The target is the bacterial growth inhibitor PemK.

Target sequence: MRRGDIVTVVIQGDYGKPRPALVIQSDLFSDHPSITILPITSDRRDGAPLFRLDVEPDAENGLRLPCQIMVDKAQTVRGEKIGDRIGRLTDDQMVAVNQALALWVGLG

Starting nanobody sequence, numbered sequentially along the chain: QVQLVESGGGLVQAEGSLRLSCLVSGDSFDSYSLGWYRQAPGKQREFVARIESSGKTAYADSVRGRFTISKDNSKKTLYLQMGSLQPEDTAVYYCRLESIRGYWGQGTQVTVSS

Backbone model:
């Protein structure tokens, strides 16, 4: 599992349903017992372009519907909450994620 | 502001070829991935091909070996060379700039007869 992977995760309050999430934790800390992720939702919102990134299903990302990456909802979960790796983002998409994260947390 | 304009669609016979073009306005052409998507009537829009800013490409399995994505940075134009076309390739084809918001063209119709 590496930064940029899309994985399934069980988040509290979802009645045990796995949800897609983007791994944003640095690969330098891949042995850490917890993993920091961004949730991915198919419940899309217009009007939030800085902290919601649109992602279309493609050959590599494993998504089935048009989705948004929720930059404003970063979560750290225990490693046992992570299920399958279903795909990954492109390098260019990860640059966009990095820029959005920096904006959200006030870096830069 | 970014605008994307597709052209080159049309009617073609099975086993034929077409080249689609997408002219991208604005300053973002070199900085982001560019992609082609398509939508057949009554179906969900699907991924066709992508070229990243690095030049790295990806293709849907259904078009691998038949379609080639490329770009010309000086003309700010994205291309899709489509060969060995089949009736199931009939769709509206859209280009997309893969920025944070994502921008779409209006689409160009490709119809493959026979």
């Amino acid at each position: 599992m590496r930064r940029g992977d899309i994985v399934t995760v069980v988040i509290q309050g979802d009645y045990g349903k796995p949800r897609p999430a983007l791994v944003i934790q640095s690969d330098l800390f891949s042995d850490h017992p917890s993993i920091t992720i961004l949730p991915i939702t198919s419940d899309r919102r217009d009007g939030a372009p800085l902290f919601r990134l649109d992602v279309e299903p493609d050959a590599e990302n494993g998504l089935r519907l048009p989705c948004q990456i929720m930059v404003d909802k970063a979560q750290t979960v225990r490693g046992e909450k992570i299920g399958d790796r279903i795909g990954r983002l492109t390098d260019d998409q990860m640059v966009a994620v990095n820029q959005a994260l920096a904006l959200w947390v006030g870096l830069g | 502001q970014v605008q994307l304009v597709e052209s080159g669609g049309g009617l073609v016979q099975a086993e034929g070829s077409l080249r689609l073009s997408c002219l991208v306005s604005g300053d973002s052409f070199d900085s982001y991935s560019l992609g082609w998507y398509r939508q057949a009537p009554g179906k969900q829009r699907e991924f066709v091909a992508r070229i990243e800013s690095s030049g790295k490409t990806a293709y849907a399995d259904s078009v691998r070996g038949r379609f080639t994505i490329s770009k010309d940075n000086s003309k700010k134009t994205l291309y899709l060379q489509m060969g060995s076309l089949q009736p199931e390739d009939t769709a509206v084809y859209y280009c997309r700039l893969e920025s944070i918001r994502g921008y779409w063209g209006q689409g160009t119709q490709v119809t493959v007869s026979s």

All structures and binding effects described here are computational predictions, and none has been measured.

The first candidate carries S53R in CDR2 of the nanobody. The starting design, which serves as the reference, has no reliable placement on PemK, so S53 has no assignable partner. The predicted call for S53R is that binding is down. The mutant cannot be placed reliably either, which leaves the cost of the long, cationic side chain unexplained. Serine stays.

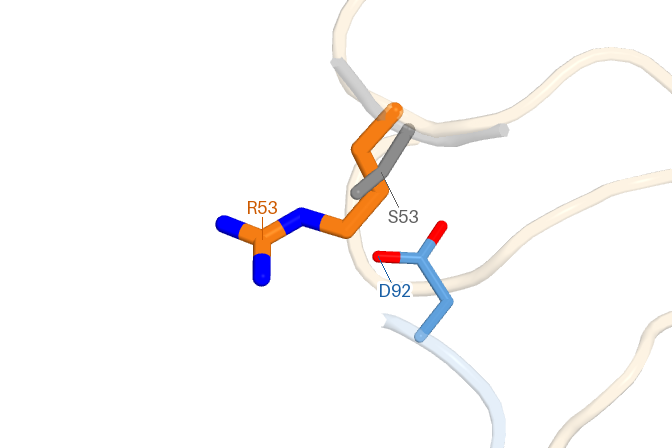
Close-up of S53R near target D92, with the old side chain in gray, the new one in orange and target residues in blue. Each close-up shows one of several predicted models, with close polar atoms joined by dashes; only those that persist from model to model count as bonds in the text.

The next mutation, R101S, shortens a CDR3 arginine whose contacts are likewise undefined. The model suggests that R101S leaves affinity for the target lower than before. The binding geometry remains uncertain, so the loss cannot be traced to a particular interaction, and R101 is kept.

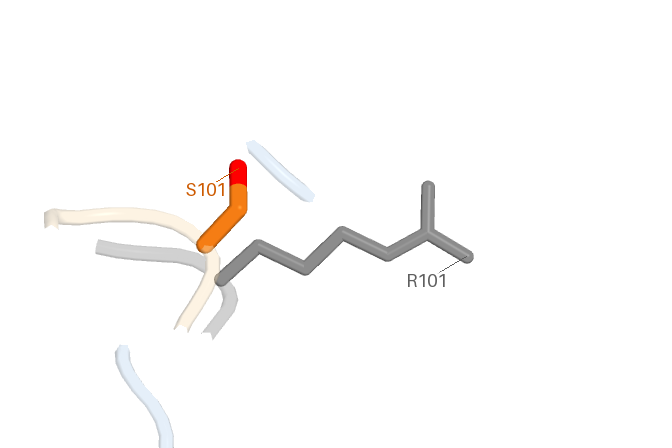
Close-up of R101S, with no target residue near enough to be drawn.

E52S removes a negative charge from CDR2, at a position with no established target contact. This mutation is flagged for a possible loss of predicted affinity. No dependable complex emerges to show why serine fares worse than glutamate, and the reference is unchanged.

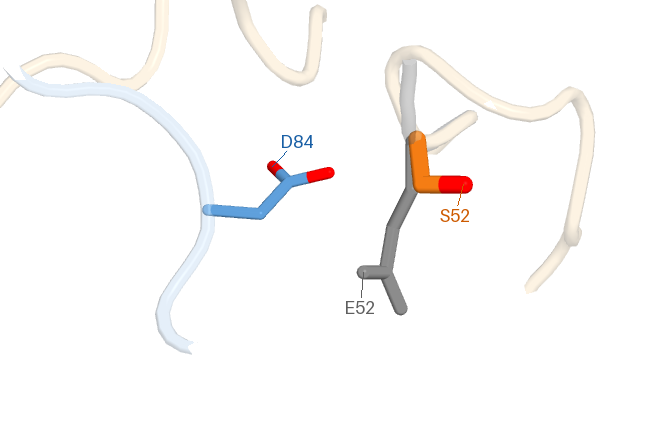
E52S near target D84, with the old binder superimposed on the new pose.

S53N returns to binder S53, still without a known partner, and exchanges its hydroxyl for a larger, neutral amide. Adding S53N to the binder is expected to make binding weaker. Both asparagine and arginine are bulkier than serine, which may point to a size preference, but there is no trustworthy structure to support that reading. The mutation is dropped.

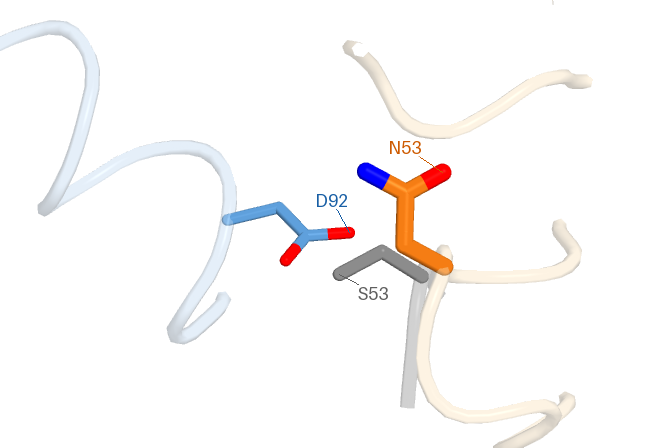
Close-up of S53N with target D92.

E52Y puts an aromatic ring in place of the CDR2 glutamate, whose surroundings remain unresolved. In the prediction, E52Y likely disfavors complex formation. The nanobody again finds no settled orientation, so contacts cannot explain why neither a small nor a large neutral residue improves on E52. The starting design remains the reference.

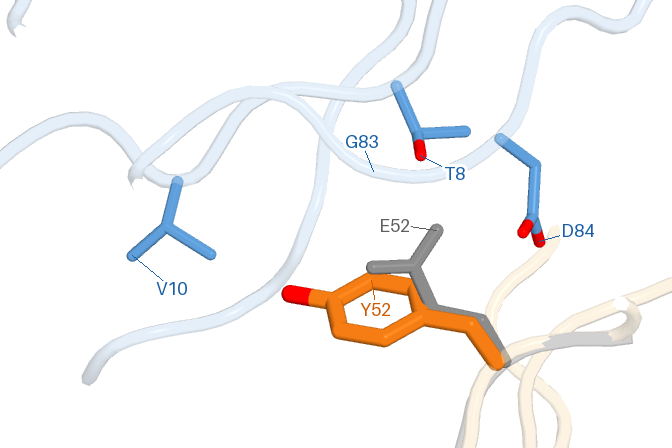
E52Y with target T8, V10, G83 and D84, the old binder superimposed on the new pose.

I100V trims a methyl group from a CDR3 isoleucine that has no defined contacts in the reference. The computed call for I100V is that binding is up. The nanobody now adopts a credible pose, with V100 resting against target L53 and forming a main-chain hydrogen bond to the backbone of target D54. Both target residues lie in a strand, and the smaller side chain may let CDR3 approach that strand more comfortably. This candidate becomes the reference.

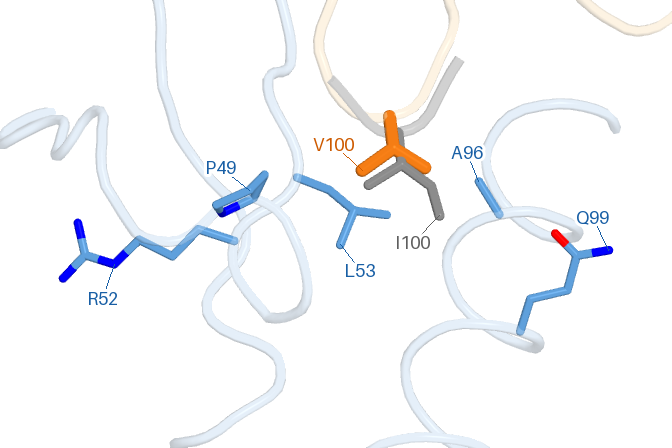
Close-up of I100V among target P49, R52, L53, A96 and Q99.

A58V enlarges a CDR2 alanine that only grazes target E60. The model suggests that A58V leaves affinity far lower than before. The complex is no longer well defined. A branched, hydrophobic side chain may crowd the acidic target loop where a methyl group fits, although no clash can be established. Alanine is retained.

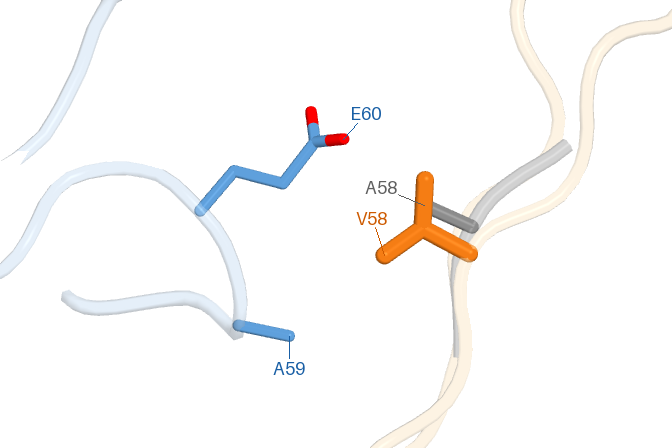
Close-up of A58V beside target A59 and E60.

R50H/Y59V/V100N/R101S alters CDR2 and CDR3 together. In the reference, binder R50 forms a salt bridge with target D58 and lies against T90, while binder Y59 brushes target A59. Binder V100 engages target L53 and D54, and binder R101 makes marginal contact with D54. The combination is flagged for a possible large loss of predicted affinity. No reliable pose survives. Histidine is shorter than arginine and mostly neutral, so losing the salt bridge is a plausible cause, but the mutations cannot be judged separately. None is kept.

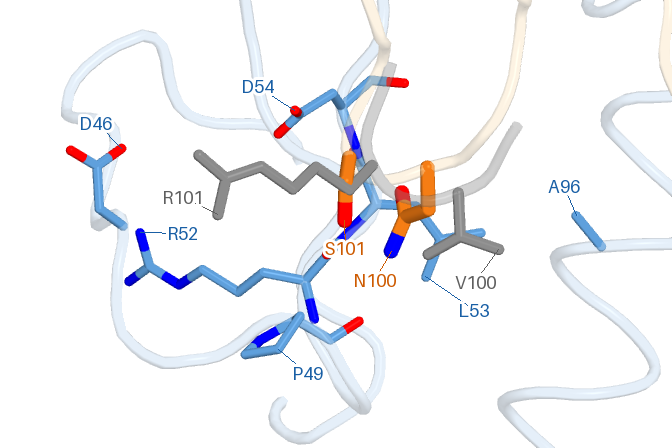
V100N and R101S with target D46, P49, R52, L53, D54 and A96, the variant overlaid on the earlier pose.

S28G/D30S/S31T/E98D combines three CDR1 mutations with one in CDR3. None of the original residues contacts PemK consistently. Adding this set to the binder is expected to make binding tighter. Binder D98 now hydrogen-bonds to target Q93 and binder T31 lightly touches target D92, while G28 and S30 have no steady partners.

Elsewhere, framework Y37 gains a hydrogen bond to the backbone of target P57, binder R96 gains a salt bridge with target E56, and the backbone of binder G102 bonds to target D54. Binder E52 loses its hydrogen bond to the backbone of target D92. These scattered changes suggest that the nanobody seats itself differently, though no single mutation can take the credit. All four enter the reference.

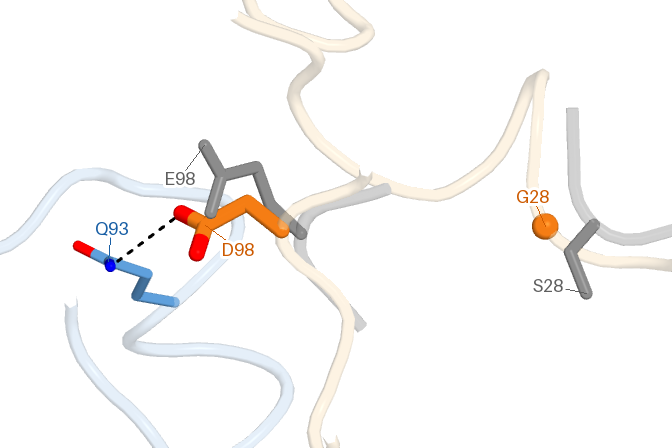
Close-up of E98D and S28G, with target Q93.

R101A removes the charge and most of the side chain from a CDR3 residue that only skims target D54. According to the model, R101A likely disfavors complex formation. A101 keeps the faint contact, but the hydrogen bond from the neighboring G102 backbone to D54 disappears. Arginine may support the loop conformation or offer general attraction to an acidic surface, either of which would also fit the earlier R101S result. R101 stays.

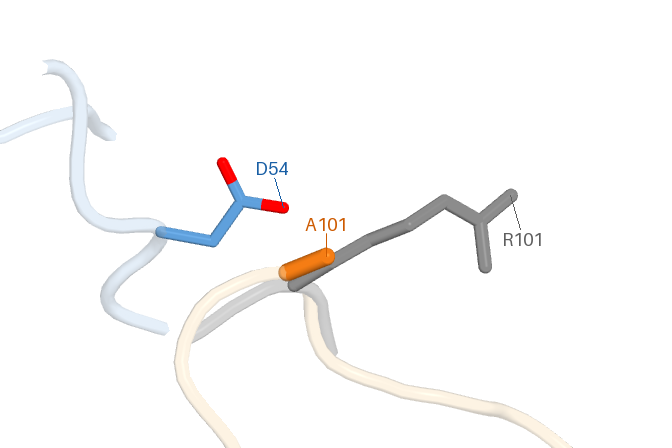
Close-up of R101A beside target D54.

Y32H places a smaller, more polar ring in CDR1, where tyrosine makes glancing contact with target D92. The predicted call for Y32H is that binding is down. H32 touches D92 just as lightly, and binder D98 and R101 gain packing against target Q93 and P49, respectively. The contacts do not account for the decline, and they show that added packing need not mean a better design. The reference keeps Y32.

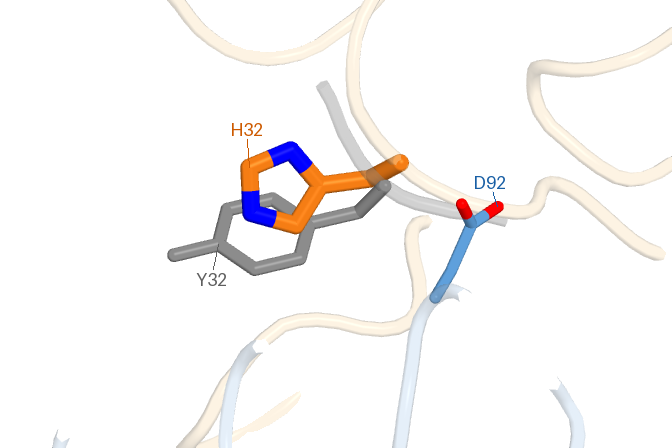
Close-up of Y32H beside target D92.

R50Y replaces the CDR2 arginine that now forms salt bridges with target D58 and E60 and leans on T90. The model suggests that R50Y leaves affinity much lower than before. The nanobody loses its defined placement. Tyrosine offers bulk but no positive charge to pair with the loop's carboxylates, so this single mutation supports the inference that R50 is an electrostatic anchor, consistent with the earlier set containing R50H. Arginine is retained.

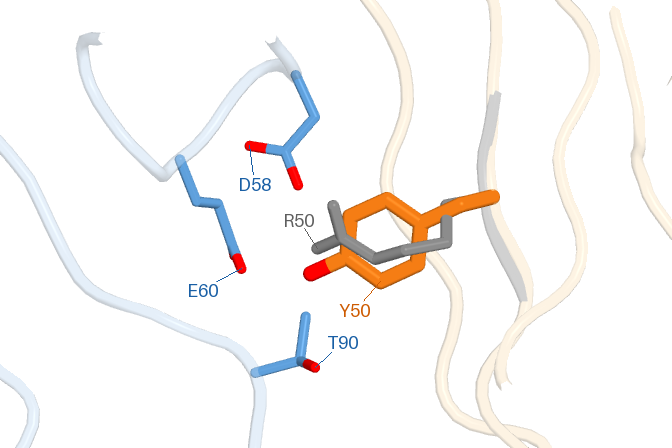
R50Y with target D58, E60 and T90, the variant overlaid on the earlier pose.

K56R preserves the positive charge of a CDR2 lysine that scarcely reaches target E60. It is flagged for a possible gain in predicted affinity. R56 forms a salt bridge with E60, probably because the longer side chain and broad guanidinium group meet the carboxylate more readily. The hydrogen bond between binder D98 and target Q93 is lost, which suggests that it is dispensable. K56R is carried forward.

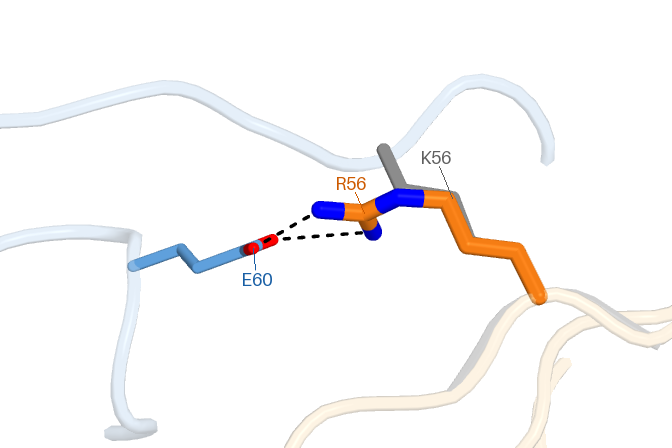
Close-up of K56R beside target E60.

Y32E introduces an acid at the CDR1 tyrosine that borders target D92. Adding Y32E to the binder should make modelled binding weaker. E32 still makes only slight contact with D92, and binder G102 loses its backbone hydrogen bond to target D54. Charge repulsion may contribute, but histidine also fares worse here, so a role for tyrosine in supporting the binder's loops would better fit both results. The mutation is discarded.

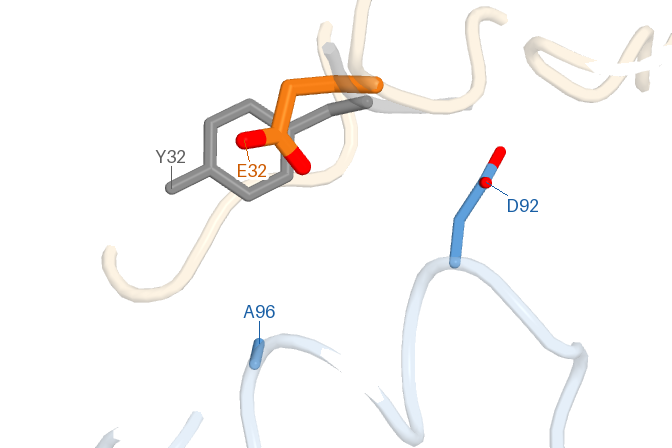
Close-up of Y32E with target D92 and A96.

V100P changes the CDR3 valine that sits against target L53 and bonds, backbone to backbone, with D54. In the prediction, V100P likely favors complex formation. P100 keeps the hydrogen bond but gives up the packing against L53. Proline restricts its own backbone while its carbonyl can still accept a hydrogen bond, so it may hold CDR3 in a shape suited to the target strand. This candidate is the new reference.

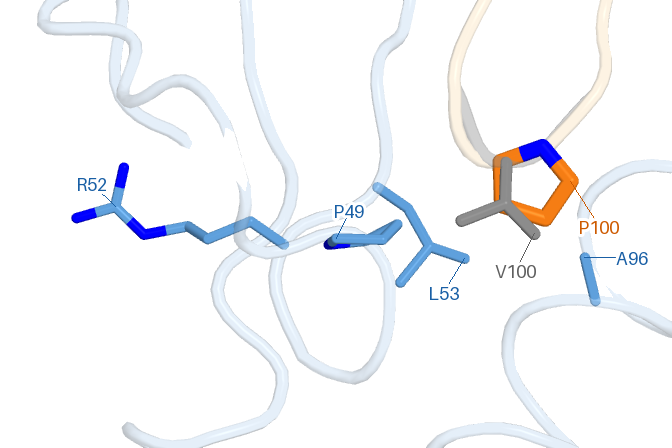
Close-up of V100P among target P49, R52, L53 and A96.

S30D/E52T/S53D/P100Y spans all three CDRs. Binder S30 has no stable partner, and binder E52 rests on target T90, close to the like charges of E60 and D92. Binder S53 hydrogen-bonds to target D92 through backbone and side chain, and P100 bonds to the backbone of target D54. The computed call for the set is that binding is sharply down. The resulting pose is too uncertain to assign contacts. An aspartate facing D92 could be repelled, and tyrosine could be too large at position 100, but neither effect is isolated. The reference stands.

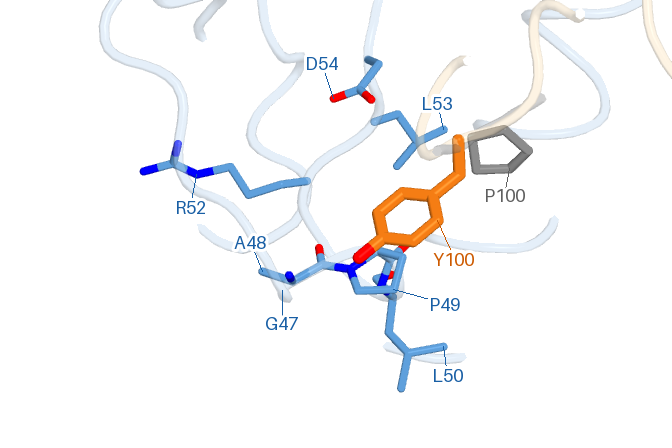
P100Y with target residues including P49, R52, L53 and D54, the variant overlaid on the earlier pose.

G102S adds a small side chain to the CDR3 glycine whose backbone bonds to target D54. The model suggests that G102S leaves affinity about where it was. S102 preserves that bond and also packs against D54. Meanwhile, target E56 trades its salt bridge with binder R96 for one with framework R45. Serine seems to be tolerated, with the rearranged contacts roughly balancing out, and the reference keeps glycine.

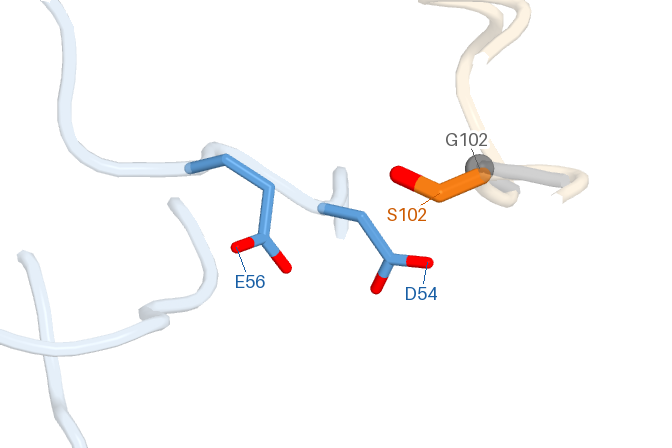
Close-up of G102S with target D54 and E56.

E52T/S53E/P100F/G102S changes the CDR2 residues that contact target T90 and D92, along with the CDR3 residues whose backbones bond to target D54. The set is flagged for a possible steep drop in predicted affinity. The nanobody can no longer be placed with confidence. Because G102S alone is roughly neutral, suspicion falls on the other mutations. As in the earlier set containing E52T, an acid at position 53 accompanies an aromatic residue at 100, and their effects cannot be separated. The set is not adopted.

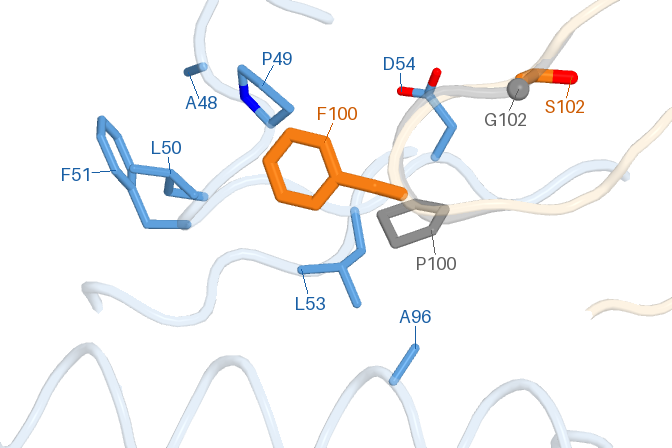
P100F and G102S with target residues including P49, F51, L53 and D54, the variant overlaid on the earlier pose.

P100I restores the starting residue in place of the proline that bonds to the backbone of target D54. Introducing P100I is expected to make binding weaker. I100 retains the hydrogen bond and packs against target L53, so lost contacts do not explain the result. The predicted preference for proline over valine, and for both over isoleucine, suggests that compactness and backbone shape matter more here than hydrophobic contact. Proline is kept.

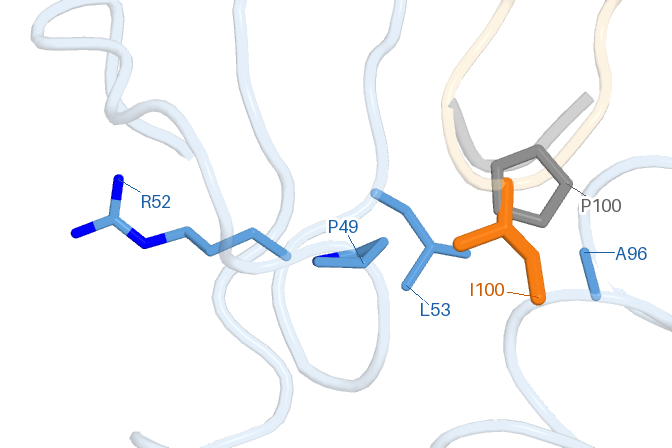
Close-up of P100I among target P49, R52, L53 and A96.

The best design overall carries S28G/D30S/S31T/K56R/E98D/I100P, with position 100 reached by way of valine. It is predicted to bind far better than the starting nanobody, and its interface is modelled with confidence.

Final sequence: QVQLVESGGGLVQAEGSLRLSCLVSGDGFSTYSLGWYRQAPGKQREFVARIESSGRTAYADSVRGRFTISKDNSKKTLYLQMGSLQPEDTAVYYCRLDSPRGYWGQGTQVTVSS

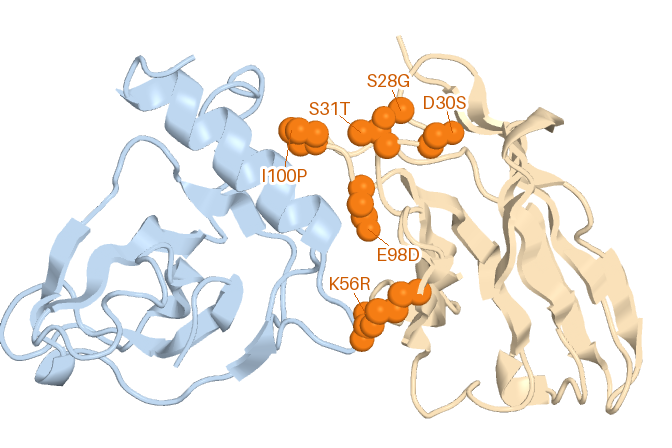
The whole final complex, with PemK in pale blue, the nanobody in pale orange and the side chains that differ from the start as orange spheres.

The predictions favor a binder that meets the acidic loop of PemK with arginines. Binder R50 pairs with target D58 and E60, binder R56 with E60, and binder R96 with E56. Single mutations support arginine at 50 and 56, whereas the case for R96 rests on its modelled contacts. Framework aromatics, not themselves varied, line the same loop: Y37 and W104 lie against target E56, Y37 bonds to the backbone of target P57, and F47 covers target D58 and A59.

Beyond that loop, the predictions favor compact residues that make hydrogen bonds. Binder S33 and S53 engage D92 on a target helix, while proline at 100 and glycine or serine at 102 present their backbones to D54 on a target strand. Binder Y32, A58 and R101 are best retained despite their slight contacts. So is E52, for which no tested replacement helps even though it sits near target acids, although its single mutations were tried only before a pose emerged. The changes to avoid are replacing R50, enlarging A58 or S53, and returning to isoleucine at 100. On the weaker evidence of combined mutations, the predictions also disfavor an acid at binder position 53 and an aromatic ring at 100.